# Tuning a minibinder against a Mycena MYND-type domain protein

The surface this binder covers on its target, a MYND-type domain-containing protein from Mycena, is made of several helices and their neighbouring loops, with a mix of charged, polar and hydrophobic side chains. The binder is a helical miniprotein of 90 residues. All binding outcomes here are computed from the interfaces of predicted structures, so both are computational rather than measured.

Target sequence: MPATHHPLATHLAERLRLTDENDSPLGTEDAAAFAEEFRTIYATMAEHEHRIDIVIASFASRFLPALVERYNSVPHVISPYATMMRALLDSGYFAKFMRGPWGSNLYRLQAERLAEVDVRGDTVNALDGMENAIVILVYLMVYSKHYHRNVMPPASETKTKLIPVLRSIQGIYARKLEKIHIPPGKIPSFDVRNMQAVFRNARDAELFLLDQLTIDKMLGAVGKMMPWVTCAGYDTGCWVKGKQKGRMSCGRCETQTYCSKEHQKLDWPVHKLSCFETVY

Starting binder: MKSSSGFLSPKEMKKIVKRIIKKNGITPKEFFEKMDQALELKTSLEAYEFLKKEFPNSEEKDLHSLIFNFIVRITFPAYLLYLSLRKSLV

Co-folded model of the target and the binder:
Amino acid sequence: MPATHHPLATHLAERLRLTDENDSPLGTEDAAAFAEEFRTIYATMAEHEHRIDIVIASFASRFLPALVERYNSVPHVISPYATMMRALLDSGYFAKFMRGPWGSNLYRLQAERLAEVDVRGDTVNALDGMENAIVILVYLMVYSKHYHRNVMPPASETKTKLIPVLRSIQGIYARKLEKIHIPPGKIPSFDVRNMQAVFRNARDAELFLLDQLTIDKMLGAVGKMMPWVTCAGYDTGCWVKGKQKGRMSCGRCETQTYCSKEHQKLDWPVHKLSCFETVY
Amino acid sequence: MKSSSGFLSPKEMKKIVKRIIKKNGITPKEFFEKMDQALELKTSLEAYEFLKKEFPNSEEKDLHSLIFNFIVRITFPAYLLYLSLRKSLV
Repeated sequence: MPATHHPLATHLAERLRLTDENDSPLGTEDAAAFAEEFRTIYATMAEHEHRIDIVIASFASRFLPALVERYNSVPHVISPYATMMRALLDSGYFAKFMRGPWGSNLYRLQAERLAEVDVRGDTVNALDGMENAIVILVYLMVYSKHYHRNVMPPASETKTKLIPVLRSIQGIYARKLEKIHIPPGKIPSFDVRNMQAVFRNARDAELFLLDQLTIDKMLGAVGKMMPWVTCAGYDTGCWVKGKQKGRMSCGRCETQTYCSKEHQKLDWPVHKLSCFETVY
Repeated sequence: MKSSSGFLSPKEMKKIVKRIIKKNGITPKEFFEKMDQALELKTSLEAYEFLKKEFPNSEEKDLHSLIFNFIVRITFPAYLLYLSLRKSLV
């Protein structure tokens, strides 16, 4: 039985103005409202096994090309499109999209956006937006190493300009974190965790640009958990490498990879809820 | 089994945390003390290498799930999950 598309996926596409080519793109001024609504949906669905997966798959299967076209057209570090991109980065649908030519400009353009950040301006202090932007950059760096034939890197001039920006972001967030006192036995707030993420990922991005962070080490921290690189049905070692021969993907959606038919069958009760044919 | 978005349910993550605790012969308190230390490290790679060292008997898939959901993927749902597991296990 084909999976049923989730109405929230269509709602998100309409909110992002992806369903009418004549709509003007949303801008930075729309980002906070969209992020709050999306955070509420995400938090509610996180309490229910696999429900956010269905929304993400339903959205990505139909609207990822329109989302990327919009995202490529806007110069903004902070936008509703960045918020939605952030949620899709580890989806098998995004991985399928990046295997083709359609995402070739994403890494270059994200690097260009971040290279132009005025580190003395308001953008760098917008915690949620900055976290999204830096995480998107790091994931696109991972994709650029995995699909190096299909993902265009930024120009040398952009890298030269971006490194000092990443260092400034690290300094700014290090100073913010130094001012925070967490009482013994207390857990840092989500904002503190978010500041740590900005600092950490900006550092990772800098090291990547300096060729001081190898793809194997990045994959050990990020890439090996991505659905596109692991056997989703195998729970002993296979998920990392899979067998060289006999590798297969779901023939309908091509977003999950399995080392055997047996492992595909094991995953089907979960995968069937989010298995959609893609428009790409 | 993982979700297609890399997002694991609280039940699935609880099983992973318990398995790591058991395989390494540590208490839940010790586990969360090490996680708190990892969260203070400056890079994701440093956090990954630290947790590999501290939880050496863990299955690789479990360690990667832990790091992905609590170190690399810092979202509000991941934060809520961490709080929930800490409360329920400690």

## Round 1: Y79K

Y79K, in the binder's fifth helix, ranks worse than the starting design. Tyr79 hydrogen-bonds to the backbone of target Pro188 and lies against Ser189, Phe190 and Arg193. The lysine variant cannot be placed reliably, so its contacts are unknown. A flexible, charged chain is plausibly a poor substitute for a broad ring here. Tyrosine stays.

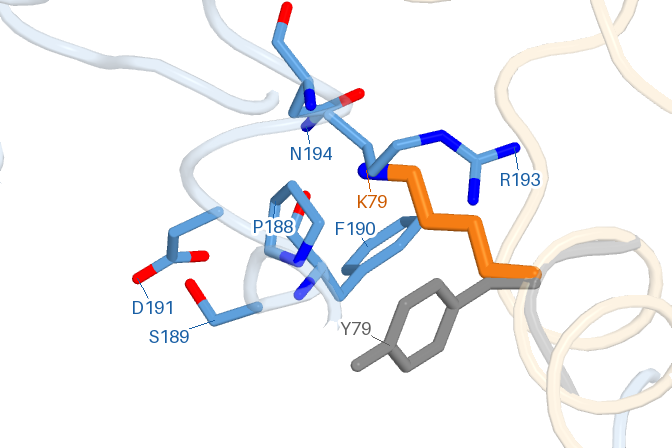
Y79K laid onto the earlier pose, with the old side chain gray, the new one orange and target residues, including Pro188, Phe190 and Arg193, blue. Throughout, dashed lines are the polar contacts of just the one model drawn; the text goes by what most predictions agree on, which may be fewer bonds.

## Round 2: I74N

With I74N, in the loop before helix 5, predicted binding is greatly improved. Ile74 rests against target Arg193 and Ala197. Asparagine keeps the Ala197 contact, hydrogen-bonds to target Glu131 and Asn194, and makes a backbone hydrogen bond to target Arg86.

Binder Arg73 also gains a backbone bond to that arginine, while binder Leu8 and Ile16 meet target Tyr234. The site around position 74 apparently suits a small amide that can both donate and accept hydrogen bonds. I74N is carried forward.

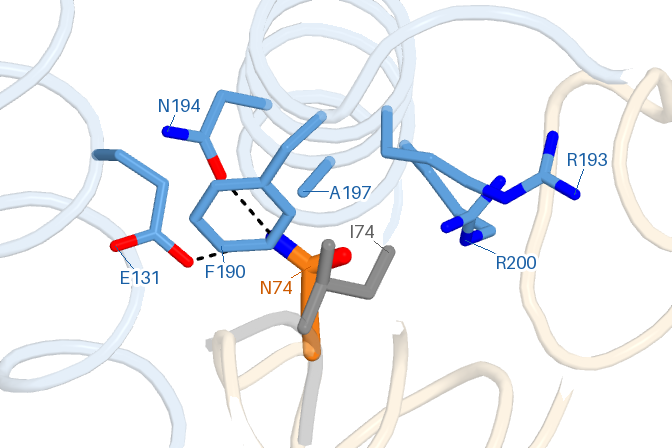
I74N among target Glu131, Arg193, Asn194 and Ala197.

## Round 3: R86Y

Predicted affinity rises with R86Y, which replaces the binder's own Arg86 in helix 5. Both side chains contact target Ile187, but tyrosine adds a hydrogen bond to the backbone of target Gly185. That bond may explain the gain, which comes even though binder Ile16 and Ser65 lose their contacts with target Tyr234. This becomes the best design so far.

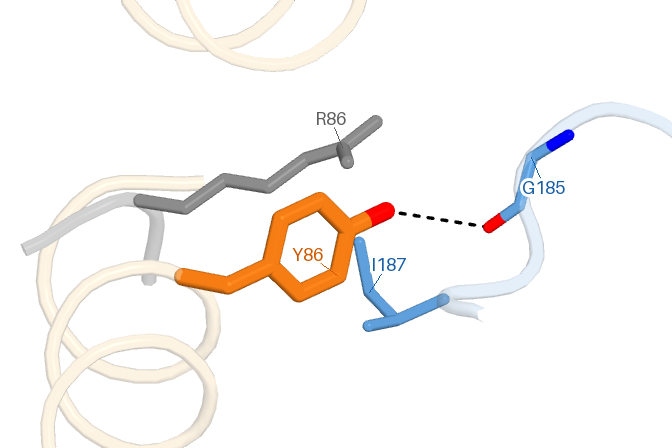
R86Y beside target Gly185 and Ile187.

## Round 4: K2H

K2H, in the binder's N-terminal loop, leaves predicted binding essentially unchanged. Lys2 sits against target Tyr234 and forms a salt bridge with Asp267, whereas histidine only grazes Asp267 and Val270. The salt bridge seems to be worth little, as is common near a chain end. The change is not kept.

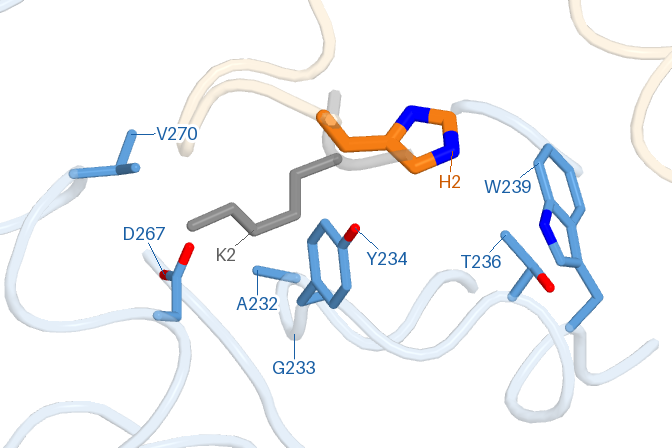
K2H near target Tyr234, Asp267 and Val270.

## Round 5: K2R and L45S

Together, K2R and the helix 3 change L45S are predicted to be harmful. Arg2 preserves lysine's contacts with target Tyr234 and Asp267 and adds a hydrogen bond to the backbone of Ala232. Leu45 fits against target Thr214 and Met218, but serine hardly reaches Thr214. A salt bridge between binder Glu60 and target Lys241 also disappears.

Losing leucine's hydrophobic packing is a reasonable suspect, although neither change is tested alone. Both are dropped.

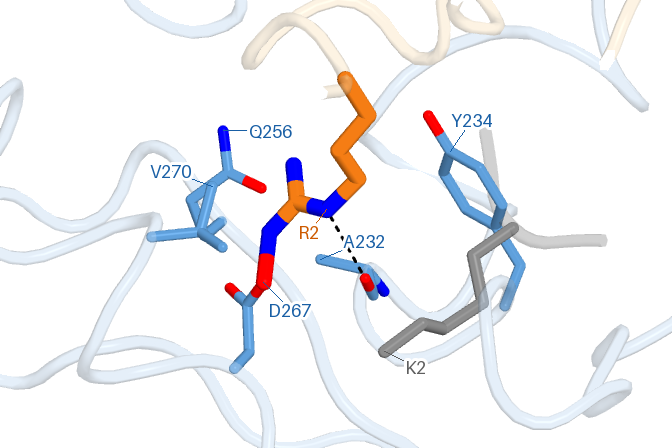
K2R near target Ala232, Tyr234 and Asp267, with the old binder laid onto the new pose.

## Round 6: K2F and S3F

The N-terminal pair K2F and S3F ranks about level with the best design so far. Phe2 leaves target Tyr234 and Asp267 for target Tyr42, and Phe3 meets target Arg51, where Ser3 has no consistent partner. The tail appears able to move without much consequence. Binder Glu60 again loses its salt bridge, which suggests that this loss alone does not explain round 5. Neither change is retained.

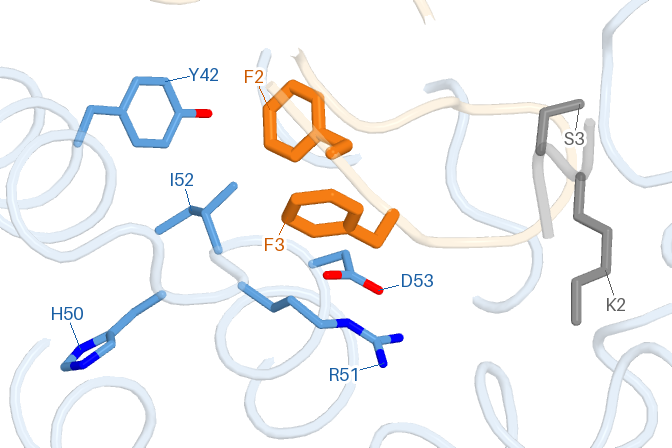
K2F and S3F near target Tyr42 and Arg51, with the old binder laid onto the new pose.

## Round 7: I67F and S84K

Combining I67F in helix 4 with S84K in helix 5 improves predicted binding. Ile67 only brushes target Met225, while the larger phenylalanine settles against it, and aromatic rings generally pair well with methionine. Position 84 has no lasting target contact as either serine or lysine, and the binder's Glu60 salt bridge is lost.

The contacts point toward Phe67, but its effect cannot be separated from that of Lys84. Both changes are carried forward.

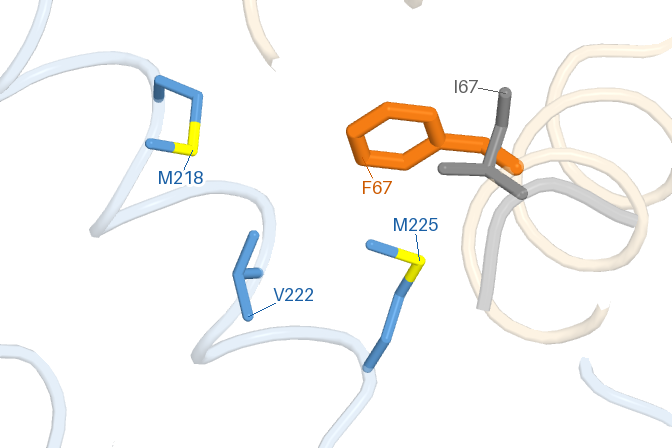
I67F beside target Met218, Val222 and Met225.

## Round 8: K42Y and P77I

Predicted affinity falls when K42Y, in the loop before helix 3, is paired with P77I in helix 5. The direct contacts don't explain it: binder position 42 still touches target Phe199, and position 77 still touches target Tyr42.

Nearby, binder Arg73 and Asn74 lose their backbone bonds to target Arg86, and Arg73 loses its salt bridge to target Asp90. Binder Thr75 instead picks up target Glu131, Phe190 and Arg193. Proline's rigidity may help hold this loop in shape, though the paired changes leave that uncertain. Both are discarded.

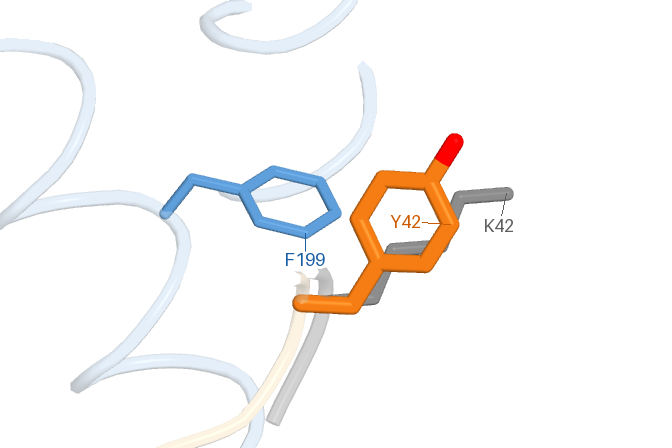
K42Y beside target Phe199.

## Round 9: Y79I

Y79I sharply reduces predicted binding. In the best design so far, this helix 5 tyrosine hydrogen-bonds to the backbones of target Pro188 and Phe190 and nestles against both, along with Ser189 and Arg193. Isoleucine retains only the packing against Phe190.

The binder also shifts: its His64 leaves target Trp239, its Arg73 loses the backbone bond to target Arg86, and its Glu12 approaches the like-charged target Asp235. Taken with round 1, this suggests that the site favors a ring tipped with a hydroxyl, which neither lysine nor isoleucine offers. Tyr79 remains.

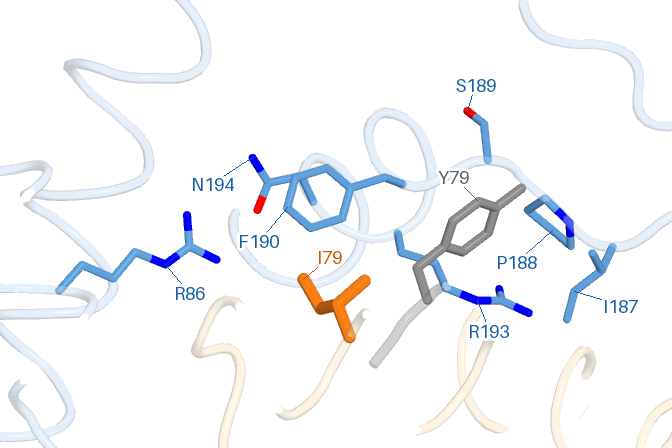
Y79I among target Pro188, Ser189, Phe190 and Arg193.

## Round 10: S44I

The helix 3 change S44I ranks worse. Ser44 hydrogen-bonds to target Asp204 through both its backbone and its side chain. Isoleucine keeps the backbone bond and presses against target Asp204 and Met218, but has no hydroxyl to offer the carboxylate. Binder Ile71 also loses its packing against target Arg200. The added hydrophobic contact probably fails to repay these losses, and serine is kept.

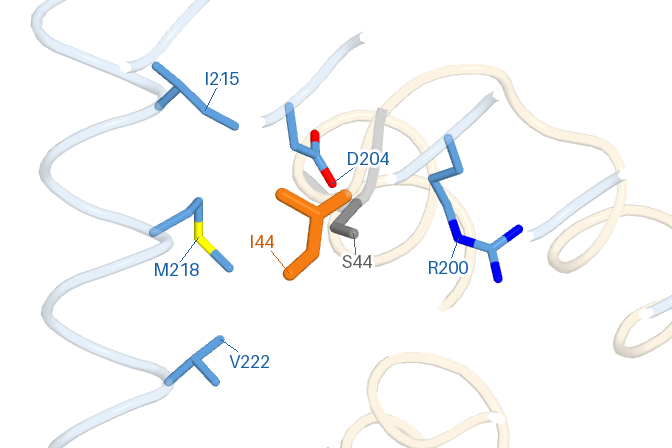
S44I near target Arg200, Asp204 and Met218.

## Round 11: K2F

On its own, K2F is predicted to be harmless, with no real benefit either. By now Lys2 only skims target Tyr234 and Asp267, and phenylalanine is similarly loose against Ala232 and Asp267. Binder Ser9 stops packing against target Glu49 at no evident cost. This fits a weakly engaged tail, and the change is left out.

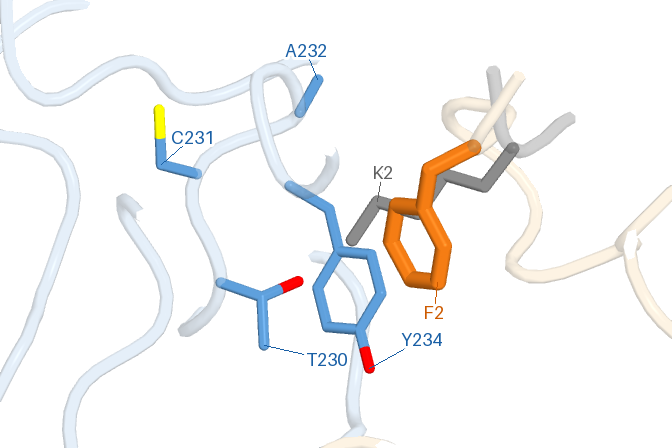
K2F near target Ala232 and Tyr234.

## Round 12: F76Y

F76Y, in helix 5, makes little difference to predicted affinity. Either ring lies against target Phe190. Tyrosine also reaches target Arg39 and Ala43, and binder Ser4 gains a hydrogen bond to target Ser274. These extra contacts bring no clear reward, perhaps because the shared ring already does the useful work. Phe76 stays.

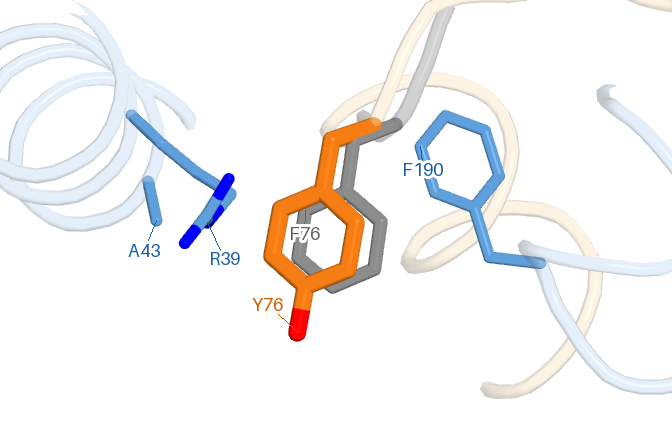
F76Y among target Arg39, Ala43 and Phe190.

## Round 13: Y86Q

Predicted binding is reduced by Y86Q, near the binder's C-terminus. Glutamine still touches target Ile187 but lacks tyrosine's hydrogen bond to the Gly185 backbone. Binder Ser9 and Ile71 also lose packing against target Glu49 and Arg200, respectively.

Arginine and glutamine can both donate hydrogen bonds, yet neither makes this one, so tyrosine's rigid ring probably puts its donor in the right place. Tyr86 is retained.

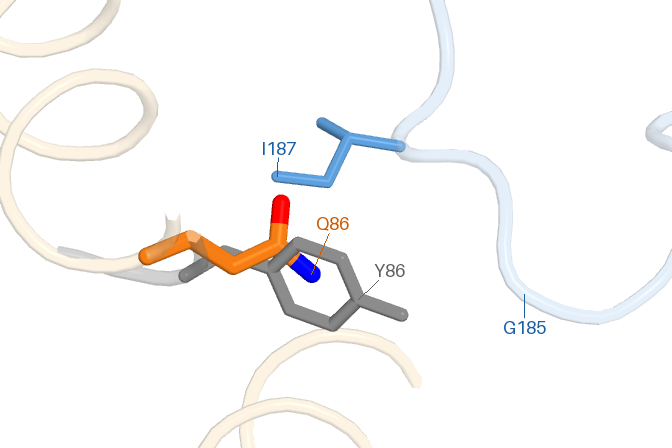
Y86Q beside target Gly185 and Ile187.

## Round 14: K42L and N74F

The loop changes K42L and N74F together rank far worse. Leu42 contacts target Phe199, as lysine does. Phe74 keeps the backbone bond to target Arg86, but trades asparagine's hydrogen bonds to Glu131 and Asn194 for packing against Phe190 and Arg193. Binder Arg73 also loses its backbone bond to target Arg86.

A hydrophobic residue at position 74 likely leaves polar partners unsatisfied, consistent with round 2, though K42L may contribute. Neither change is adopted.

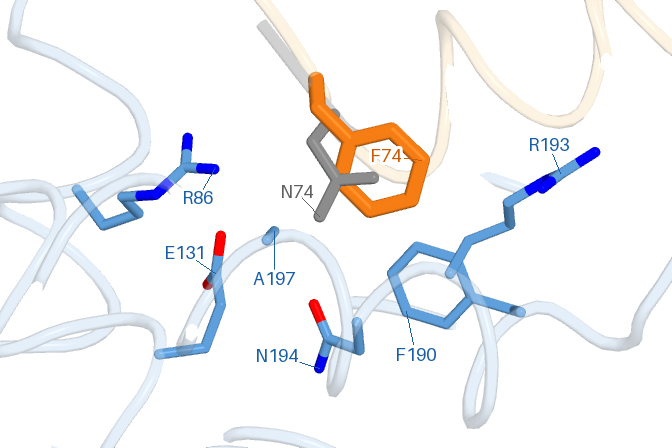
N74F among target Glu131, Phe190, Arg193 and Asn194.

## Round 15: K2M and R73Y

Pairing K2M in the tail with R73Y, in the loop after helix 4, lowers predicted affinity. Met2 rests on target Tyr234, which lysine only skims. Tyr73 keeps the backbone bond to target Arg86, but replaces arginine's salt bridge to target Asp90 with a hydrogen bond and packing. Since single changes at position 2 have little effect, the lost charge pair is the likelier cause, although it is not isolated. Both changes are dropped.

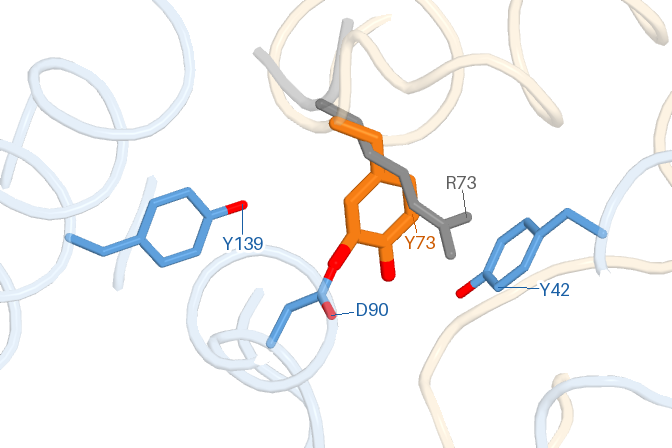
R73Y near target Tyr42, Asp90 and Tyr139.

## The best design and what this target wants

The best design overall comes from round 7. It carries I74N, R86Y, I67F and S84K, ranks far better than the start, and has a confidently predicted interface.

Final binder: MKSSSGFLSPKEMKKIVKRIIKKNGITPKEFFEKMDQALELKTSLEAYEFLKKEFPNSEEKDLHSLFFNFIVRNTFPAYLLYLKLYKSLV

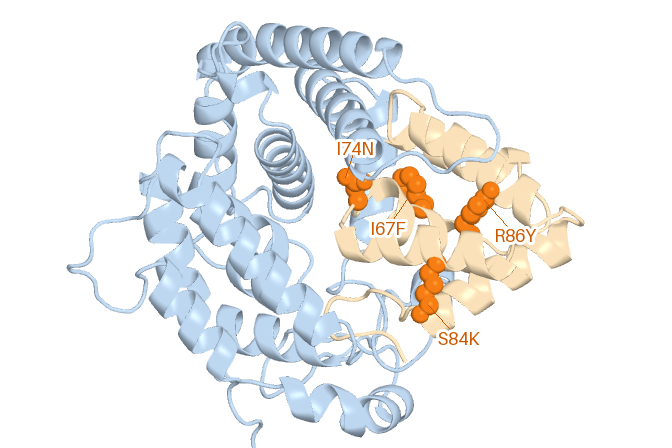
The whole final complex, with the target pale blue, the binder pale orange and side chains that differ from the start as orange spheres.

The predictions favor hydrogen bonds matched to the target's polar groups. The clearest case is a small amide at binder position 74, facing target Glu131 and Asn194. Tyrosines at 79 and 86 combine packing with bonds to the backbone of the target's Gly185 to Phe190 stretch, and a small hydroxyl at 44 suits target Asp204. At 76, phenylalanine and tyrosine serve about equally well against target Phe190.

With less certainty, because the changes come in pairs, the predictions also favor a positive charge at 73 opposite target Asp90, an aromatic ring at 67 against target Met225, leucine at 45 against target Thr214 and Met218, and proline at 77.

They argue against hydrophobic side chains at 44 or 74, against replacing the tyrosines at 79 or 86, and against disturbing the binder loop that contacts target Arg86. The changes tried at the N-terminal tip offer no predicted gain, even when they make new contacts.